User: How does a small binder grip a surface where water-loving carboxylates lie among exposed nonpolar side chains? That is the problem at this site on a bacterial HEPN domain-containing protein.

The target: MDNKDVAKEWFTIAEADLSSAEFLQNMQSMPTEIICYHCQQSAEKYLKGFLALNSEEIKRTHDLVTLSKECRKYDEDFETIEEDCLMLTDYGVNIRYPFPMDINESDMKVAIKSAHNIILKITS

The starting minibinder, 66 residues long: MTRDERIAVEFFERLEKFSGQSEENILIFMRRFISRAANISPAAARTLADITVDFLPELRERRARQ

Model: It has to cover nonpolar surface without leaving buried charges unpaired. All structures and binding effects here are computed estimates, which experiments would need to confirm. Each mutant is compared with the incumbent, the best design so far. Initially that is the starting binder, which has no reliable placement on the target.

User: Imagine a binder differing only by K17M and N39D. How does its affinity compare?

Model: Predicted affinity is lower. Helix 1 loses a positive charge and helix 2 gains a negative one, but neither design docks clearly enough for contacts to explain the result.

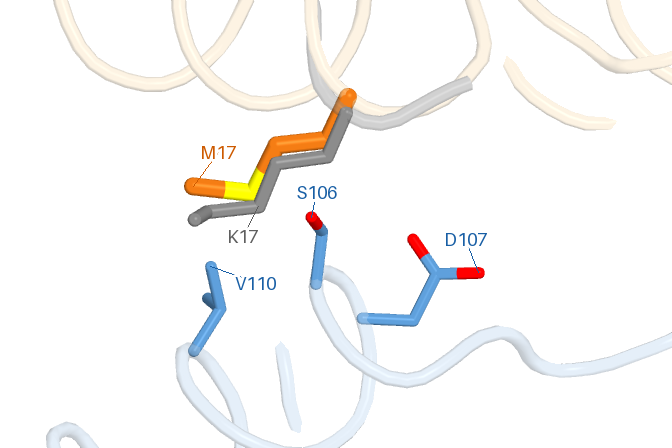
K17M near target S106, D107 and V110, with the old binder overlaid on the new pose, the old side chain gray, the new orange and target residues blue. Here and below, any dashes link polar atoms that lie close in one sampled model; some don't hold up in repeat predictions, and the text doesn't count them.

User: So if I introduce K17N and N39M, does binding go down?

Model: Yes, it is predicted to drop, again without a settled pose. Both mutants remove the binder's K17, which hints that it matters, though neither isolates it.

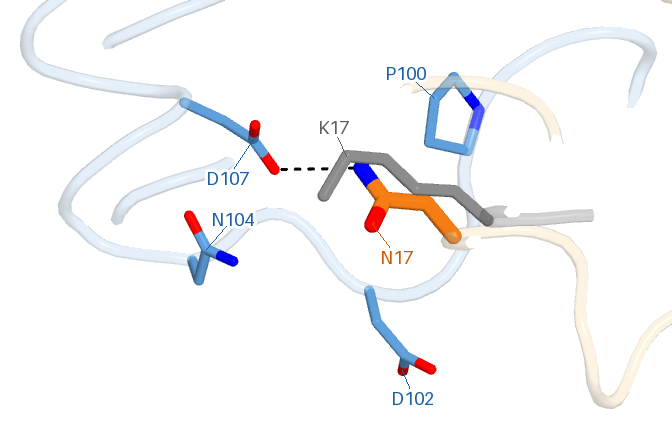
K17N near target P100, D102, N104 and D107.

User: Is binding diminished in the R36T mutant?

Model: Yes, modelled binding is diminished. Threonine removes a charge from helix 2 and generally suits helices less than arginine, but there are no dependable contacts to interpret.

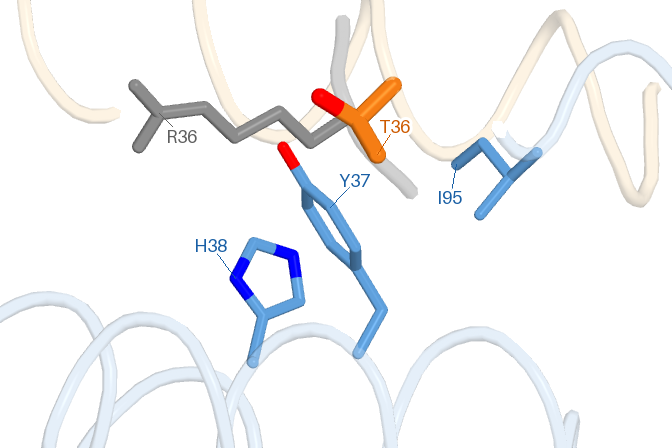
R36T, overlaid on the mutant's pose, near target Y37, H38 and I95.

User: Imagine F29V together with R36E. How does affinity compare?

Model: It is computed to be lower. Helix 2 loses an aromatic ring and has a charge reversed. The pose stays uncertain, and either change could be responsible.

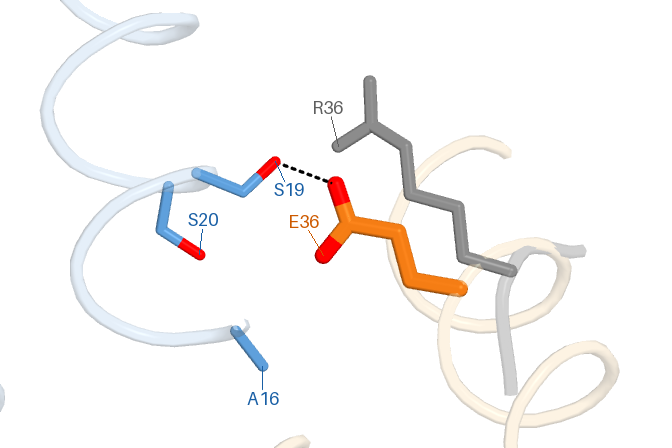
R36E, overlaid on the mutant's pose, near target A16, S19 and S20.

User: If I introduce F29Y, does binding go down?

Model: Yes, predicted binding drops. The ring gains only a hydroxyl, and without a trustworthy pose the cause is unclear.

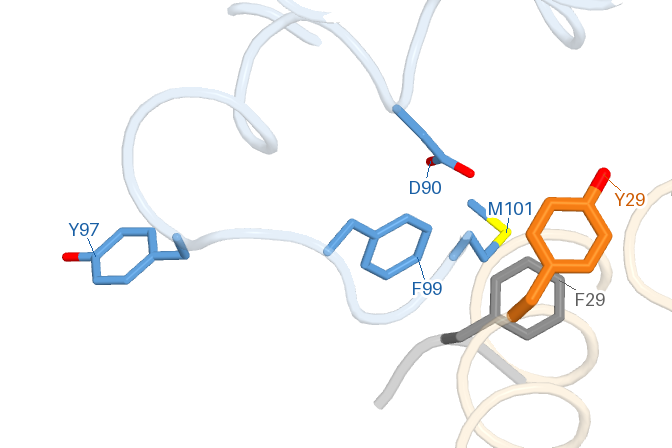
F29Y near target D90, Y97, F99 and M101.

User: Is binding diminished with F18L?

Model: Yes, in the prediction. This helix 1 side chain stays nonpolar but shrinks, and its partners remain unresolved.

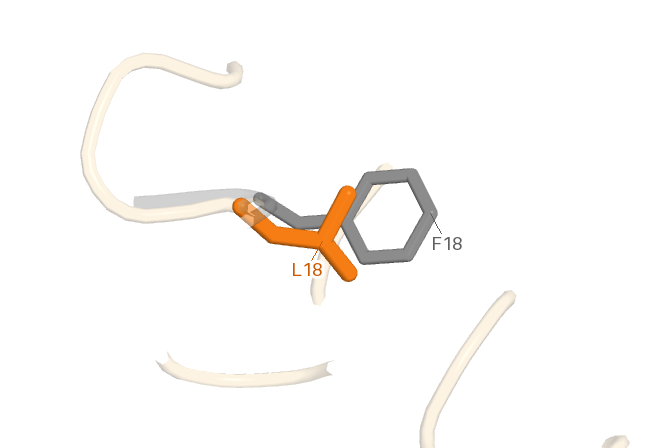
F18L, overlaid on the mutant's pose, with no target residue close enough to draw.

User: Suppose the only change is R3E. How does affinity compare?

Model: Expected affinity is lower. Reversing this charge early in helix 1 leaves the placement undefined, and the starting binder remains the incumbent.

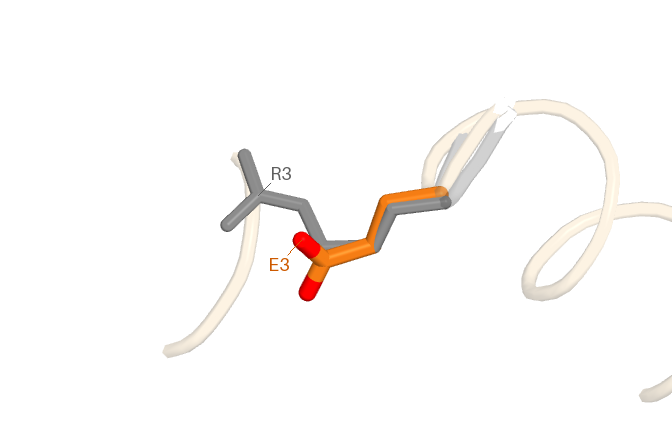
R3E, overlaid on the mutant's pose, with no target residue nearby.

User: So if I introduce E13R, does binding go down?

Model: No, predicted binding rises sharply. The binder now has a defined pose, with R13 in helix 1 forming a salt bridge to target D107. Glutamate would probably repel that aspartate, whereas arginine complements it. This mutant becomes the incumbent.

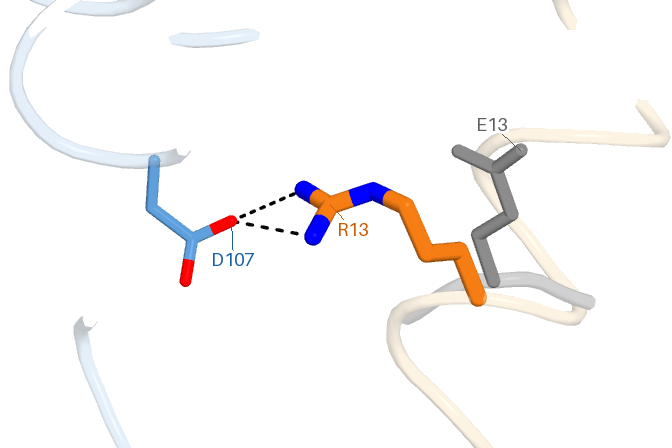
E13R beside target D107.

User: Is binding diminished when N39L is added?

Model: No, it is predicted to be enhanced. In helix 2, N39 touches and hydrogen-bonds to target K69. Leucine rests against target V65 and has a backbone hydrogen bond with K69, so it plausibly adds nonpolar contact while preserving a polar link. Binder I28 also meets target Y97. N39L is carried forward.

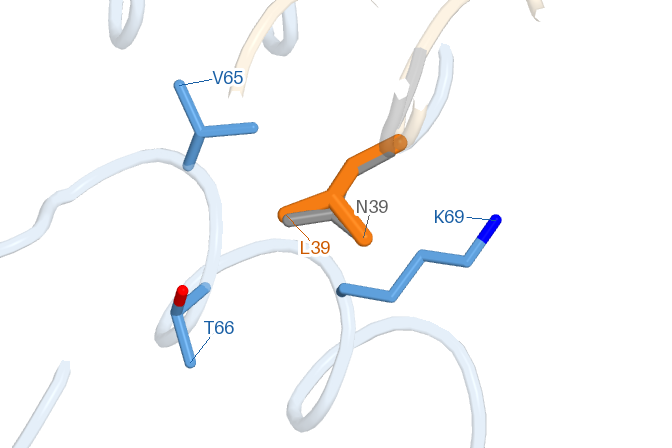
N39L near target V65, T66 and K69.

User: Imagine the incumbent with M30A. How does affinity compare?

Model: Computed affinity is higher. Neither side chain at this helix 2 position touches the target consistently, so the effect may be indirect. Elsewhere, binder R6 and Q21 gain contact with target E83 and F99 respectively, binder E10 approaches the like-charged target D107, and binder R14 loses its packing against target M87. These mixed shifts offer no clear explanation. M30A is kept.

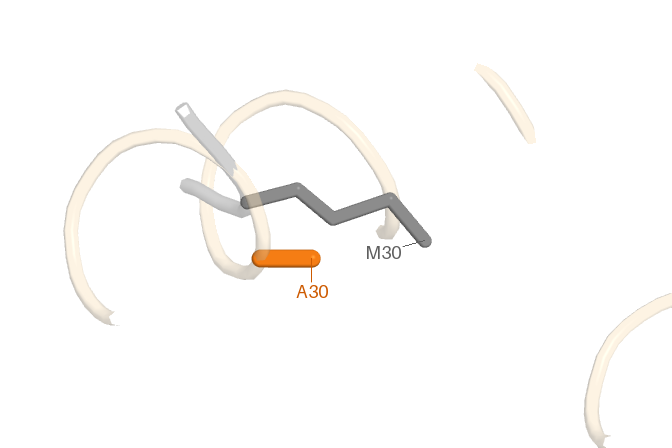
M30A, with no target residue close enough to draw.

User: If I introduce F33D, does binding go down?

Model: Yes, predicted binding drops steeply. F33 in helix 2 lies against target L86, and with aspartate the binder no longer docks reliably. A short, charged side chain is probably a poor cover for leucine. F33 stays.

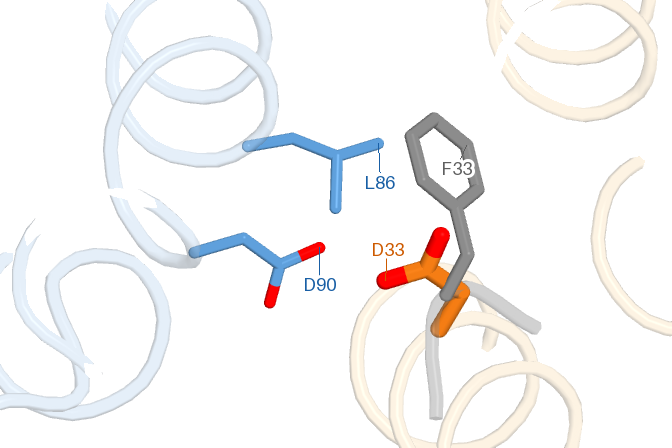
F33D near target L86 and D90.

User: Is binding diminished in the mutant with F18M and F29Y?

Model: No, modelled binding is enhanced, and both changes join the incumbent. Binder F18 touches target F99 and M101, while the more flexible methionine lies along P98, F99 and P100. Binder F29 touches target Y97, while tyrosine sits against P98, P100 and D90 and hydrogen-bonds to that aspartate.

Around them, binder R14 reaches target P100 and binder R36 reaches target D63. Binder Q21 trades packing against target F99 for a hydrogen bond to its backbone, binder N25 leaves F99, and binder R3 loses a salt bridge to target E79. F29Y alone fares worse in the starting binder, so any benefit from tyrosine seems to depend on its surroundings. Neither change can take sole credit.

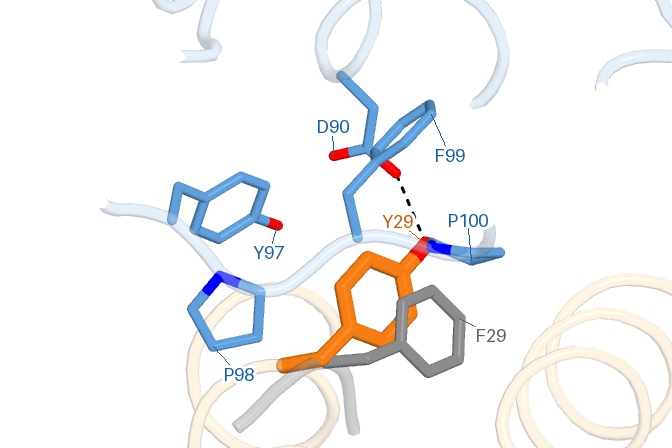
F29Y near target D90, Y97, P98, F99 and P100.

User: Imagine adding R32W and F33V. How does affinity compare?

Model: It is predicted to be far lower. In the incumbent, R32 leans on target Y97 and F33 on target L86, but the mutant has no dependable pose. Valine may be too short or tryptophan too bulky, and the pair cannot separate these possibilities. Neither is kept.

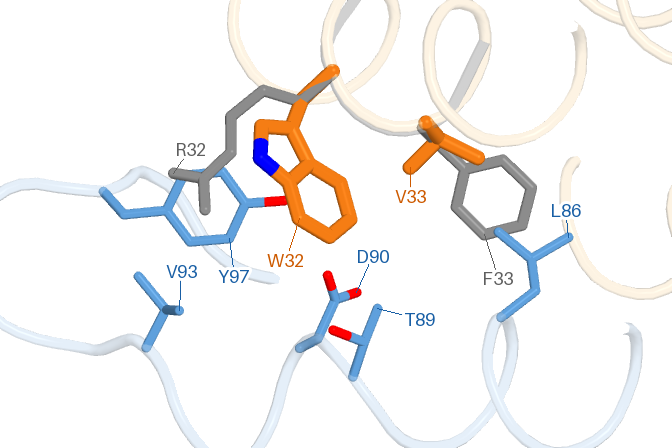
R32W and F33V, overlaid on the incumbent's pose, near target L86, T89, D90, V93 and Y97.

User: So if I introduce Y29E, does binding go down?

Model: Yes, computed binding drops. Glutamate still touches target P100 but loses P98 and the hydrogen bond to D90. Binder R14 and M18 shift toward target M101, and binder R3 leaves target E83. Tyrosine stays, its advantage probably being a ring that covers prolines and a hydroxyl that can donate to D90, which glutamate would repel.

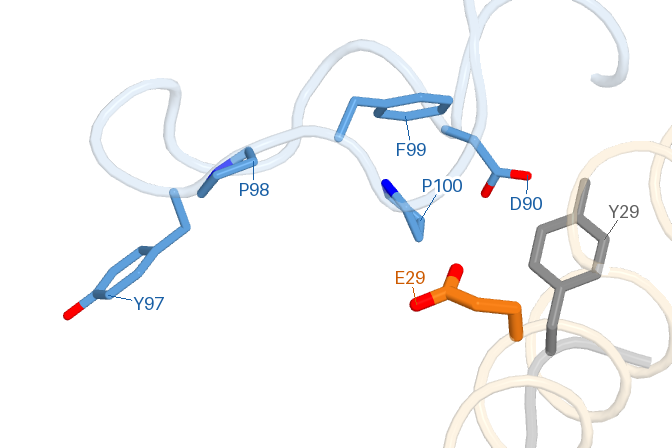
Y29E near target D90, Y97, P98, F99 and P100.

User: Is binding diminished with R6E and E10R?

Model: Yes, predicted binding is greatly diminished. Binder R6 forms a salt bridge with target E83, whereas E6 puts two acids side by side. Further along helix 1, R10 keeps contact with target M87, adds V110 and removes a like-charge pairing with D107. Binder I7 also meets E83. Net charge is unchanged, so placement seems to matter, with R6E the likelier cause, though it is not isolated. The incumbent stands.

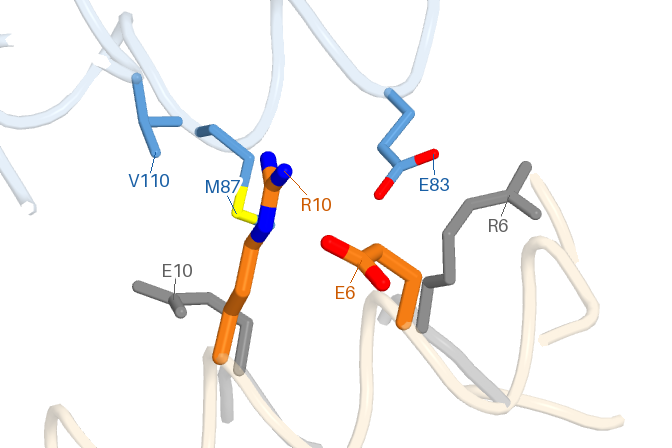
R6E and E10R near target E83, M87 and V110.

User: Imagine R3D alone. How does affinity compare?

Model: Expected affinity is far lower. Binder R3 rests against target E83, and with aspartate the pose becomes uncertain. Repulsion from this acidic patch is a reasonable inference and also fits R3E. R3 stays.

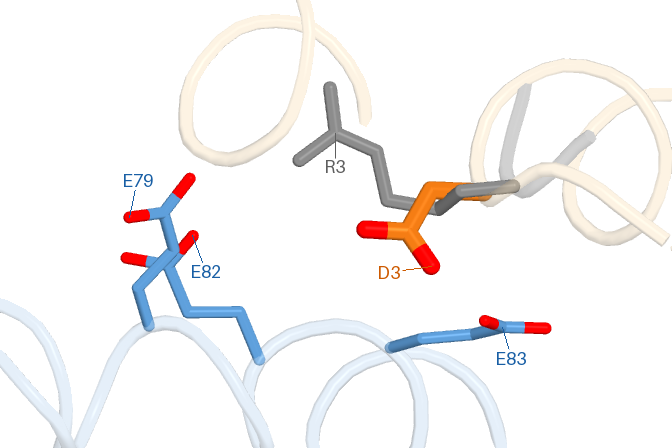
R3D, overlaid on the incumbent's pose, near target E79, E82 and E83.

User: Which design is best overall, and what does this target want?

Model: The best carries E13R, F18M, F29Y, M30A and N39L, and is predicted to bind far better than the start.

Its sequence: MTRDERIAVEFFRRLEKMSGQSEENILIYARRFISRAALISPAAARTLADITVDFLPELRERRARQ

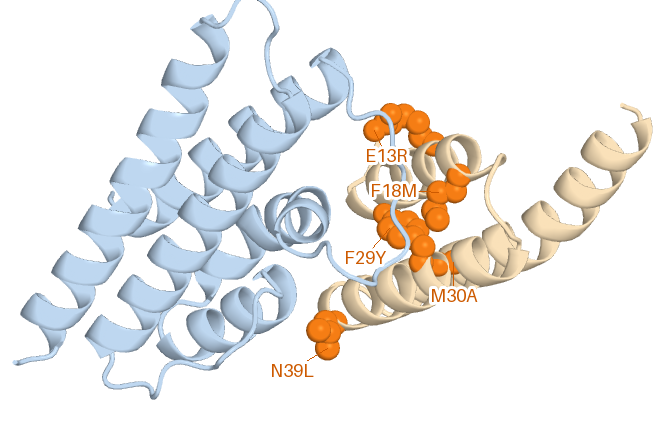
The whole final complex, with the target pale blue, the binder pale orange and side chains that differ from the start as orange spheres.

The predictions favor positive binder side chains facing the target's acids: R3 and R6 at E83, R13 and K17 at D107, R14 at D90, and R36 at D63 and D90.

They also favor nonpolar cover, with binder I7, F33 and I40 around target L86 and binder L39 on target V65. The target's loop from P98 to P100 suits binder M18 and Y29 together, with the tyrosine also hydrogen-bonding to target D90. At binder position 30, which makes no lasting target contact, alanine is preferred to methionine.

They disfavor acids at binder positions 3, 29 and 33, the paired charge swap at 6 and 10, and mutants that give up the aromatic ring of F33.